Tuning a nanobody against a TlpA family disulfide reductase

The starting design was a 124-residue nanobody modelled against a TlpA family protein disulfide reductase from the Parcubacteria group. All structures and binding outcomes described here were computed, and none was measured.

Target sequence: MRRESTITLIIFGVILLAGAWYTWYVTTLKYTEAPAVSPAVNALTVAEGERSFTDLSGNQLSLTSHAGKVLIVNSWASWSPDSTRELKTLALLAQKYANKGVFVIAINRAEPGIVAKRFLDTIGIAEDVQLVLDPSDHYYRSIGGYTMPETVFYGVSGEITHQQHGALSLEQMVAYTESALLVAP

Starting nanobody: QVQLVESGGGLVQAGGSLKVSCAASGRTSDIEAIAWFRQAPGKEREFVSGILSGILEVYADSVKGRFTISRDNTKNTVSLQMDSLKPEDTAVYYCAAAEKVTNKYYKPEKYDYWGQGTQVTVSS

A model of the two together, with the target as the first chain:
């Protein structure tokens, strides 16, 4: 068999292998790319549950399942050692991303509204973070929380891109926020 | 500049249902909050329901469980489904929009754009 005939057979073999890998790619990876209801959309719906949230004025609040924005949800309580630093850091994050497709929520874990308000007034965060009361503690339980604080980062399709157990620095919060902004729906 | 137009008001018997809609046009991408307020004769304008940042649905205590707010992004429309209506719900209903979300979202002065209002009357 001459060298030119051997080279021709090798080239043909490579084409067949490329075709086989392409077929495998289409059948395997396309299934993983197929448009399906994102588990993250369902995660937001499950985490929210019934309309159990309130604000300090007594209005009822609930999360929607179709945000279209990066959502950052922090679970806090006045008795947690890290709450002051964490909430101030969240306020800085919210200012940095104001009107940039990011929404920041601080959920109080089952404290009376007057306790939560007194703590927030003491540390001085007021306008930059949406303040939510969860009297039933439903959200924290739904995310499987076991530390304080807990912070969940949701991408634009509502999928959880990161859940942090314990405190975050501003630099870490920015990094997880930027990562969540990069996740395509 | 954002324009808001309400529709769907009318007369309904107590216990009945009514749906009001708010169509937004103009630079709607600048809007971060859309809310419904109402004003009964001789009373101040009060918050009813809103959508904050496209993420939080909010209801005044007086309407929780009876009213449902929804948004159709393809039509730039926010609707308020009002069930189990009471005579106390009689008011002019206003759609309002704001470029910024605040914790004081229930205050009328936080809203930059207003519709002309639609009358809802609930007879006993």
């Amino acid at each position: 068999m001459r060298r030119e005939s051997t080279i021709t057979l090798i080239i043909f073999g490579v084409i067949l292998l490329a075709g086989a890998w392409y077929t495998w790619y289409v059948t395997t990876l396309k299934y993983t790319e197929a448009p399906a209801v994102s588990p993250a959309v369902n995660a937001l719906t499950v985490a929210e549950g019934e309309r159990s949230f309130t604000d300090l004025s007594g209005n009822q609040l609930s999360l929607t399942s179709h945000a279209g924005k990066v959502l950052i949800v922090n679970s806090w309580a006045s008795w947690s050692p890290d709450s002051t630093r964490e909430l101030k850091t969240l306020a800085l994050l919210a200012q940095k991303y104001a009107n940039k497709g990011v929404f920041v929520i601080a959920i109080n874990r089952a404290e009376p509204g007057i306790v939560a308000k007194r703590f927030l007034d003491t540390i001085g965060i007021a306008e930059d973070v949406q303040l939510v009361l969860d009297p039933s503690d439903h959200y924290y339980r739904s995310i499987g929380g076991y530390t304080m604080p807990e912070t969940v980062f949701y991408g634009v399709s509502g999928e959880i891109t990161h859940q942090q157990h314990g405190a975050l620095s501003l630099e870490q919060m920015v990094a997880y926020t930027e990562s969540a902004l990069l996740v395509a729906p | 500049q954002v324009q808001l137009v309400e529709s769907g008001g009318g007369l309904v018997q107590a216990g009945g249902s009514l749906k009001v809609s708010c169509a937004a046009s103009g630079r709607t991408s600048d809007i971060e909050a859309i809310a419904w307020f109402r004003q009964a004769p001789g009373k101040e304008r009060e918050f009813v329901s809103g959508i904050l940042s496209g993420i939080l649905e909010v209801y005044a205590d007086s309407v929780k469980g009876r009213f449902t707010i929804s948004r159709d992004n393809t039509k730039n429309t926010v609707s308020l489904q009002m069930d189990s209506l009471k005579p106390e719900d009689t008011a002019v209903y206003y759609c309002a929009a704001a470029e910024k979300v605040t914790n004081k979202y229930y205050k009328p002065e936080k809203y930059d754009y207003w519709g002309q209002g639609t009358q809802v009357t609930v007879s006993s």

Numbering runs sequentially along each chain, not by an antibody scheme. Residues belong to the nanobody unless marked as the target's.

The nanobody's second binding loop, CDR2, lay along a target strand, with Ile55, Glu57 and Tyr59 pairing backbone to backbone with target Thr64, Ser62 and Gln60. Leu56 rested on a hydrophobic patch that included target Leu63, Phe103 and Ile105. From CDR3, Val101 also met target Phe103, Asn103 hydrogen-bonded to the target stretch from Val129 to Leu131, and Tyr105 and Tyr106 reached target Asp55, Ser57 and Asn59. Salt bridges joined Glu32 in CDR1 to target Lys69, and Glu57 to target Arg51. Each mutant was built on and compared with the baseline, the best design up to that point.

1. Glu57Arg was predicted to be advantageous. This CDR2 position kept its backbone pairing with target Ser62 and its contact with target Thr64, but gave up the salt bridge to target Arg51. Elsewhere, framework Phe47 met target Asn59, and several hydrogen bonds came and went. The local contacts did not explain why reversing the charge helped. This mutant became the baseline.

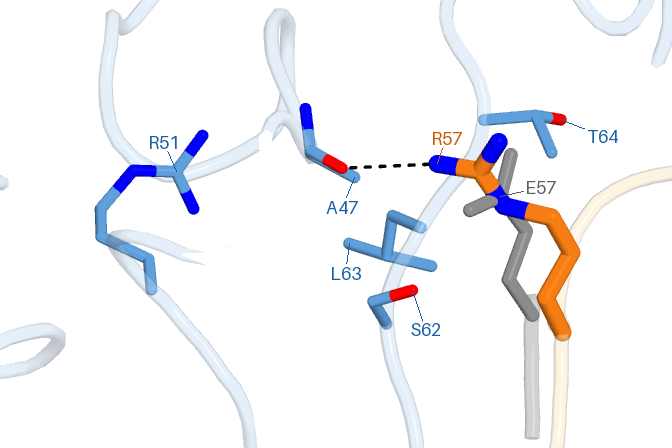
Glu57Arg near target Arg51, Ser62 and Thr64, with the old side chain in gray, the new one in orange and target residues in blue. Here and below, any dashes link polar atoms that lie close in one sampled model; the text follows the consensus of the predictions, so the two can differ.

2. Ser29Asn + Ile55Val + Lys100Arg improved predicted binding. Position 29 had no lasting contact before or after, and Arg100 preserved the salt bridge to target Asp128. The smaller Val55 lost its hydrogen bonding to target Thr64 in this model, but touched target Lys69 and Leu71 as well as Phe103. A better fit there may have helped, though no substitution was isolated. All three were carried forward.

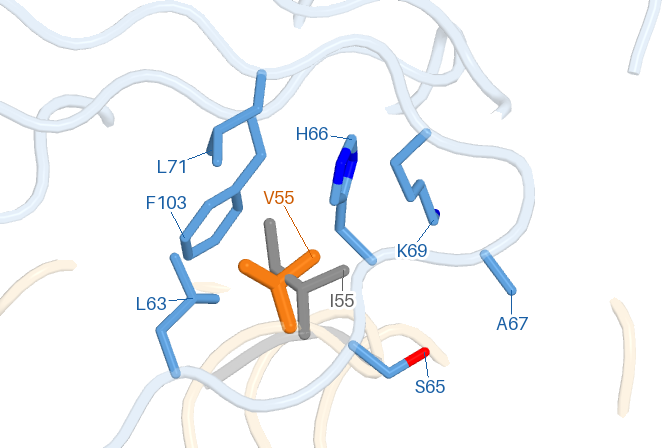
Ile55Val beside target Lys69, Leu71 and Phe103.

3. Glu32Thr + Val58Leu + Tyr105His was predicted to be severely damaging, and the nanobody could not be placed reliably. In the baseline, Glu32 had paired with target Lys69, Val58 had lain against target Asn59 and Leu61, and Tyr105 had hydrogen-bonded to target Asp55 and Asn59. Disturbing all three loops at once may have been too much. The baseline stood.

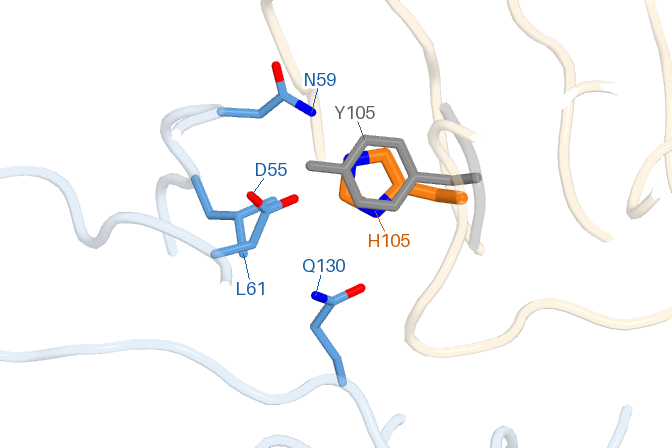
Tyr105His with target Asp55, Asn59, Leu61 and Gln130.

4. For Ser53Gly + Thr102Ser + Tyr106Ser, the predicted effect was positive. Ser102 hydrogen-bonded to target Glu127, whereas threonine had leaned on that residue and bonded through its backbone to target Gln130. Gly53 only grazed target Lys69 and Phe103, where serine had packed, and Ser106 let go of target Ser57. The new hydrogen bond may have outweighed these losses, but the credit could not be divided. All three entered the baseline.

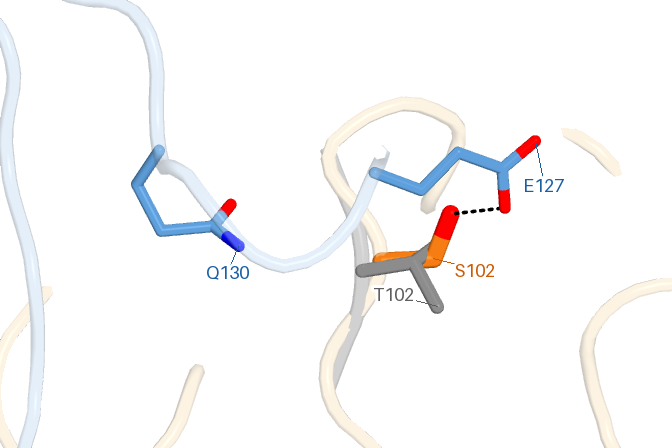
Thr102Ser next to target Glu127 and Gln130.

5. Leu56Ile + Tyr105Arg was predicted to diminish binding greatly. Ile56 still occupied the hydrophobic patch, and Arg105 replaced a hydrogen bond to target Asp55 with a salt bridge. Those contacts looked reasonable, but Glu99 lost its backbone hydrogen bond to target Asn99, and Asn103 its bond to the backbone of target Ala126. The cost may have come from a shift in CDR3. Neither substitution was kept.

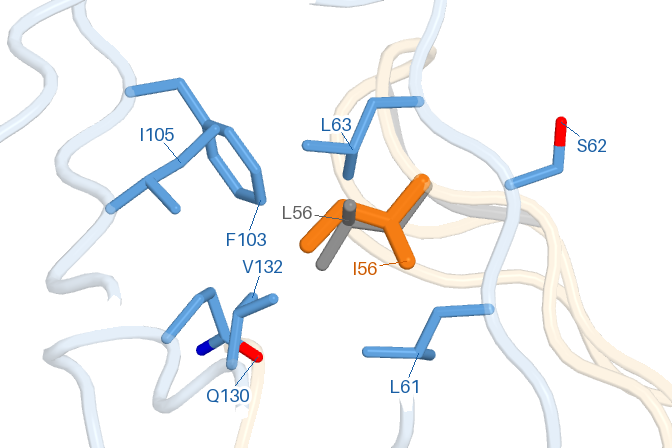
Leu56Ile among target Leu61, Leu63, Phe103 and Gln130.

6. With Gly53Glu + Leu56Thr + Lys104Tyr, predicted binding was sharply reduced, and no dependable complex emerged. Leu56 had nestled against target Leu63, Phe103 and Gln130, and Lys104 against target Glu127. A smaller, polar threonine and a new charge near target Phe103 plausibly suited that greasy surface poorly. The mutant was dropped.

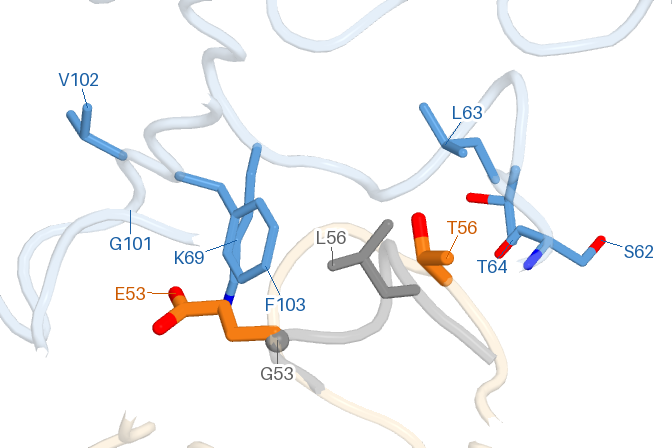
Leu56Thr and Gly53Glu laid onto the earlier design's pose, near target Leu63, Lys69 and Phe103.

7. Val55Lys + Val58Glu had a strongly negative predicted effect and left the nanobody's placement uncertain. Val55 had contacted target Phe103, and Val58 target Asn59 and Leu61. Charged groups are costly to pull out of water, so putting them against partly hydrophobic surfaces was a likely problem. The baseline kept both valines.

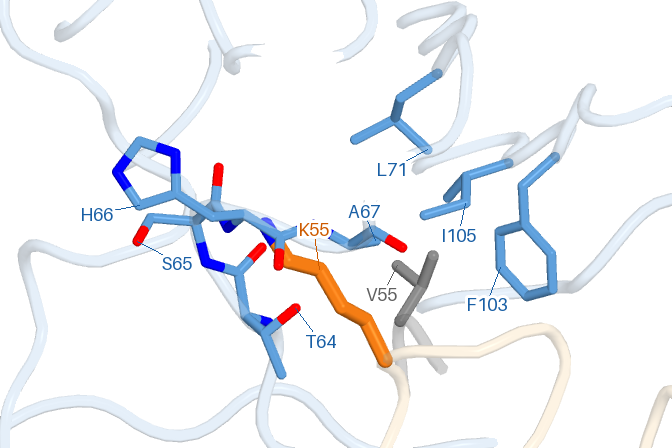
Val55Lys superimposed on the earlier design's pose, with target Thr64, Leu71 and Phe103.

8. Glu32Val + Asn103Tyr was predicted to be highly damaging. Val32 could not form the salt bridge to target Lys69. Tyr103 retained backbone pairing with target Glu127 but lost asparagine's hydrogen bonds to the backbone of target Ala126 and Val129. A compact amide can reach backbone groups in a way a bulky ring cannot easily copy, though either loss could have mattered. Both substitutions were discarded.

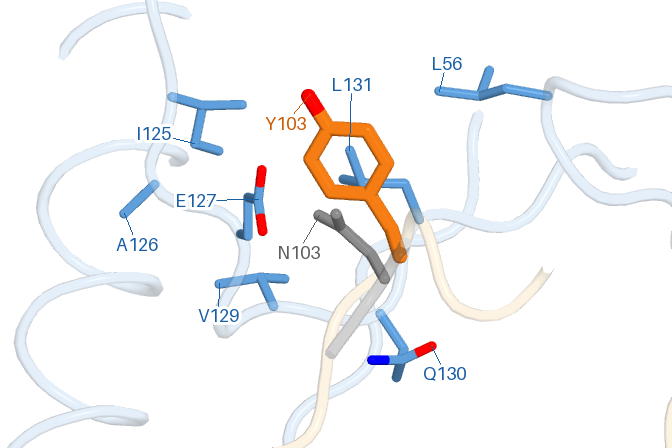
Asn103Tyr amid target Ala126, Glu127, Val129 and Leu131.

9. Glu32Gln + Arg57Leu + Tyr59Trp was predicted to be tolerated. Gln32 traded the salt bridge with target Lys69 for contact with target Asn99. Leu57 and Trp59 kept their backbone pairing and added packing against target Thr64 and Ser62, respectively. Backbone bonds need no particular side chain, which may explain the latitude here. With no clear gain, the baseline stayed.

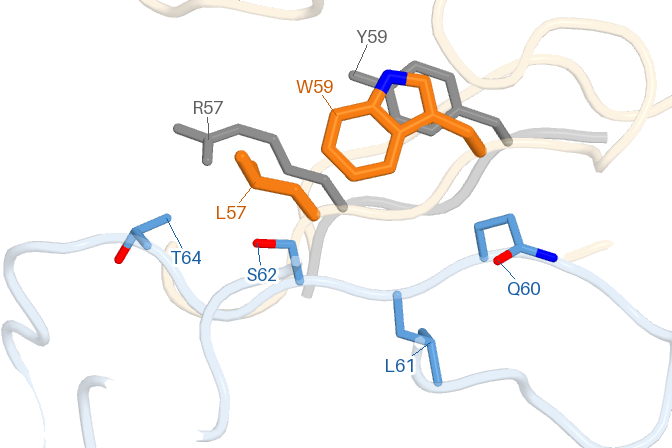
Arg57Leu and Tyr59Trp along target Gln60, Ser62 and Thr64.

10. Tyr59Thr + Tyr105Trp greatly reduced predicted binding, yielding no trustworthy arrangement of the two proteins. Tyr59 had paired with the backbone of target Gln60, and Tyr105 had hydrogen-bonded to target Asp55. Tryptophan is larger and lacks tyrosine's hydroxyl, so it may have fitted badly, but threonine's share was unknown. Neither was adopted.

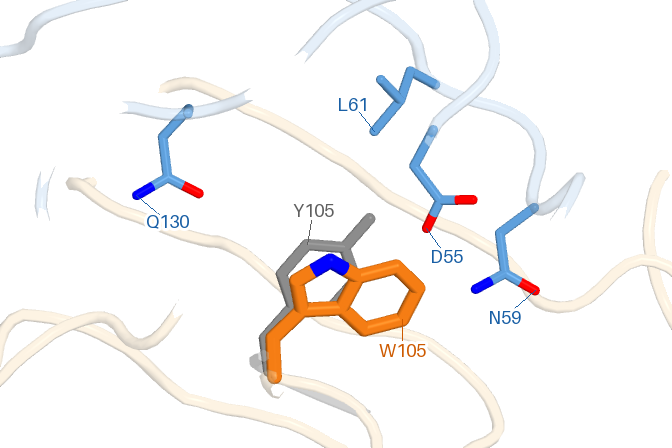
Tyr105Trp placed on the earlier design's pose, beside target Asp55, Asn59 and Leu61.

11. Val101Leu left predicted binding essentially unchanged. Valine had touched target Phe103 and Gln130, while leucine touched only the former. Either aliphatic side chain seemed adequate for meeting the aromatic ring from CDR3. The baseline retained valine.

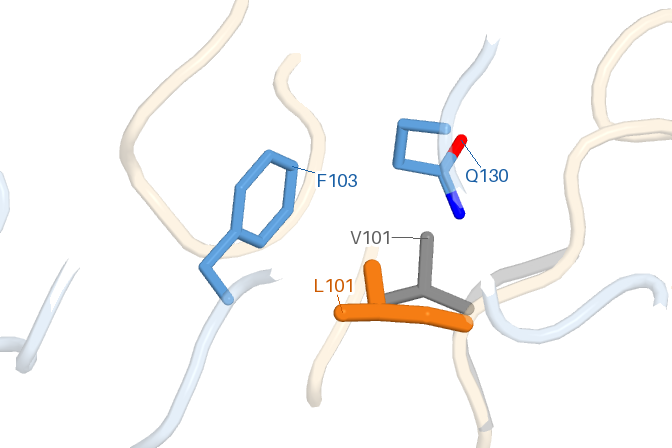
Val101Leu facing target Phe103 and Gln130.

12. Arg57Leu + Ser102Arg was predicted to diminish binding. Leu57 maintained backbone pairing with target Ser62, while Arg102 exchanged the hydrogen bond to target Glu127 for one to the backbone of target Asp128. Glu32 also lost its salt bridge, and Leu56 its contact with target Phe103. Because Leu57 had appeared in a tolerated mutant, Arg102 was the likelier cause. The pair was set aside.

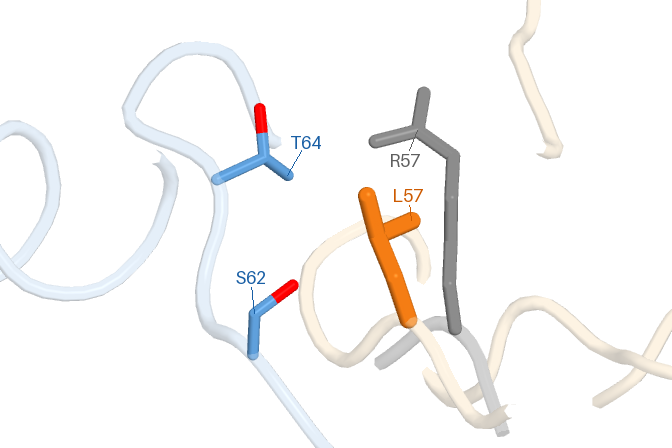
Arg57Leu alongside target Ser62 and Thr64.

13. The predicted effect of Arg57Lys + Tyr59Arg + Tyr105Lys was about neutral. Backbone pairing survived at both CDR2 positions, Arg59 added a hydrogen bond to target Gln60, and Lys105 formed a salt bridge with target Asp55 in place of tyrosine's hydrogen bond. An aromatic ring at 105 thus appeared dispensable in this combination. The baseline did not change.

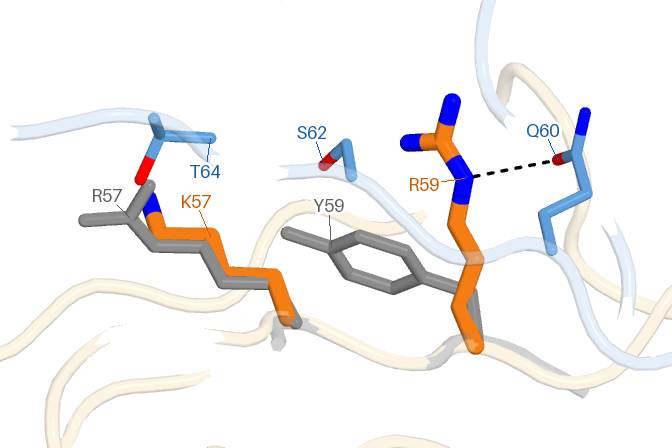
Arg57Lys and Tyr59Arg with target Gln60, Ser62 and Thr64.

14. Arg100Gly + Lys104Arg was predicted to be very damaging. Gly100 forfeited the salt bridge to target Asp128, and Arg104 only brushed target Glu127, where lysine had rested. Asn103 also lost its bond to the backbone of target Ala126. Removing a charge and adding glycine's flexibility may have loosened CDR3 from this acidic loop. Neither substitution went forward.

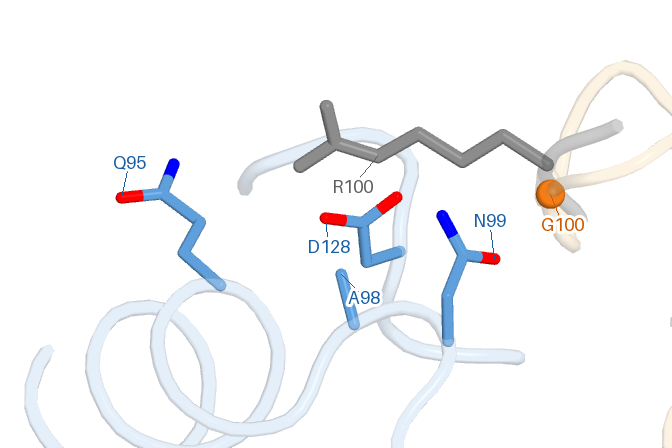
Arg100Gly near target Asn99 and Asp128.

15. After Glu32Gln + Val55Ile + Arg57Glu, predicted binding was much reduced. Gln32 held target Lys69 by a hydrogen bond instead of a salt bridge. Ile55 and Glu57, both starting residues, kept their strand pairing, while Asn103 shifted its hydrogen bonds from target Ala126 and Glu127 to target Gln130 and Leu131. The result fitted the earlier preference for arginine over glutamate at 57, without isolating it. The baseline held.

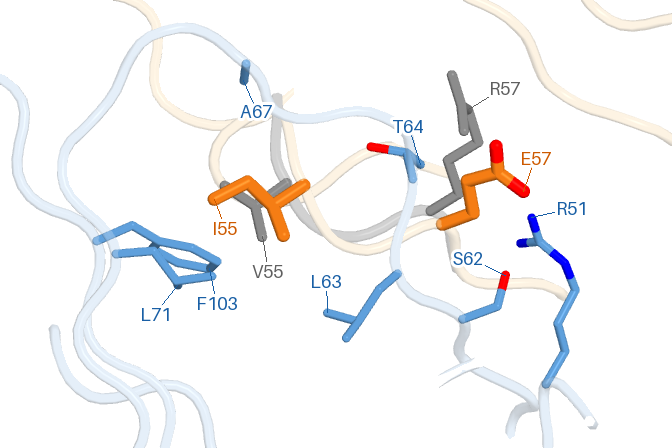
Val55Ile and Arg57Glu near target Arg51, Ser62, Thr64 and Phe103.

16. Val58Ala + Ser106Tyr was predicted to boost binding. Ala58 made only glancing contact, giving up valine's packing against target Asn59 and Leu61. The restored Tyr106 lay against target Ser57 and hydrogen-bonded to it, while Phe47 and Tyr105 regained contact with target Asn59. A smaller residue at 58 may have let these aromatic side chains settle closer. Both substitutions joined the baseline.

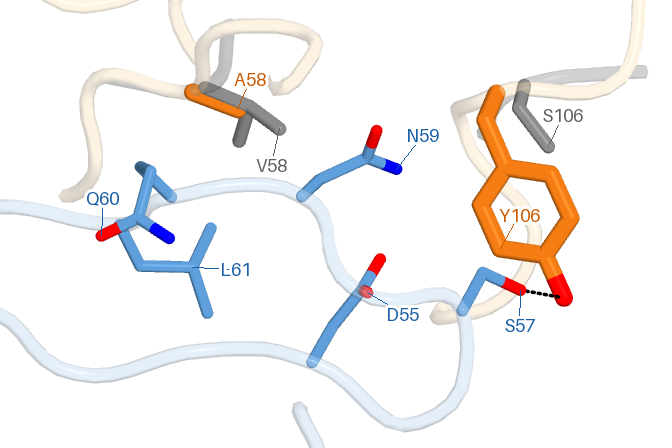
Val58Ala and Ser106Tyr around target Ser57, Asn59 and Leu61.

17. Gly54Asp + Leu56Ser + Tyr105Asp had a large negative predicted effect, with no credible binding geometry. Gly54 had bonded through its backbone to target Thr64, Leu56 had covered the hydrophobic patch, and Tyr105 had bonded to target Asp55 and Asn59. Lost hydrophobic contact and repulsion between Asp105 and target Asp55 were plausible causes. The mutant was not retained.

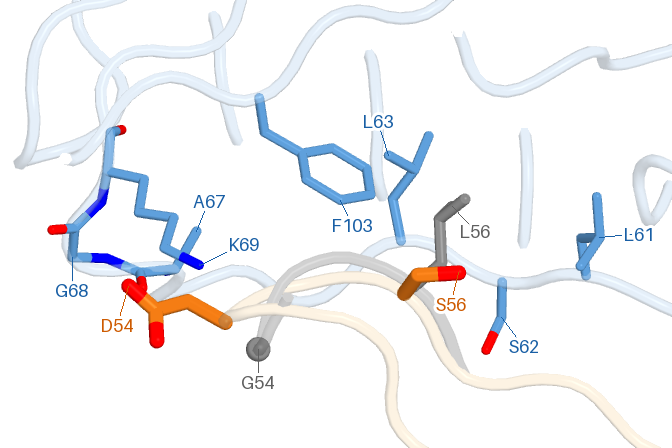
Leu56Ser and Gly54Asp overlaid on the earlier design's pose, with target Leu63, Lys69 and Phe103.

The best design overall was mutant 16, whose predicted binding was far better than the start's and whose interface was modelled with confidence. It carried Ser29Asn + Ser53Gly + Ile55Val + Glu57Arg + Val58Ala + Lys100Arg + Thr102Ser.

Final nanobody: QVQLVESGGGLVQAGGSLKVSCAASGRTNDIEAIAWFRQAPGKEREFVSGILGGVLRAYADSVKGRFTISRDNTKNTVSLQMDSLKPEDTAVYYCAAAERVSNKYYKPEKYDYWGQGTQVTVSS

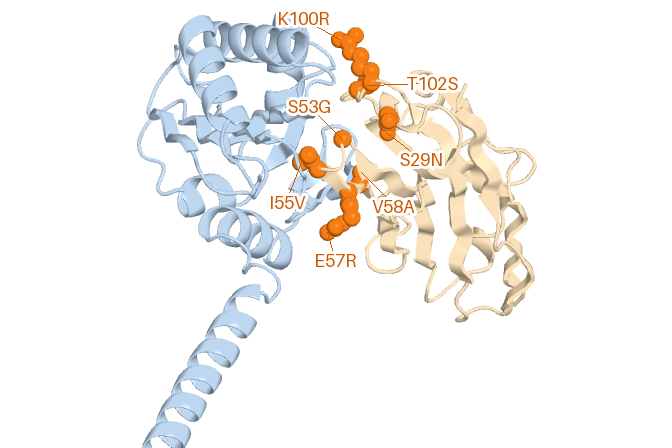
The whole final complex, with the target in pale blue, the nanobody in pale orange and side chains that differ from the start as orange spheres.

Against this target, the predictions favored a CDR2 whose backbone at 55, 57 and 59 paired with the target strand from Gln60 to Thr64. Side chains at 57 and 59 had some freedom, although arginine beat glutamate at 57. The patch around target Phe103 suited aliphatic residues: valine at 55, leucine at 56, and valine or leucine at 101.

Around that core, the predictions favored matched polar partners: Glu32 for target Lys69, a positive charge at 100 for target Asp128, a small hydroxyl residue at 102 near target Glu127, and Asn103 for the backbone of the same loop. Target Asp55 suited tyrosine at 105, with lysine tolerated in one combination, and Tyr106 served well at target Ser57 when paired with Ala58.

The predictions disfavored mutants that added acidic residues to CDR2, replaced Leu56, removed the charge at 100, or put bulky residues at 102 or 103. Each of those changes came with others, so they are patterns to avoid rather than proven individual causes.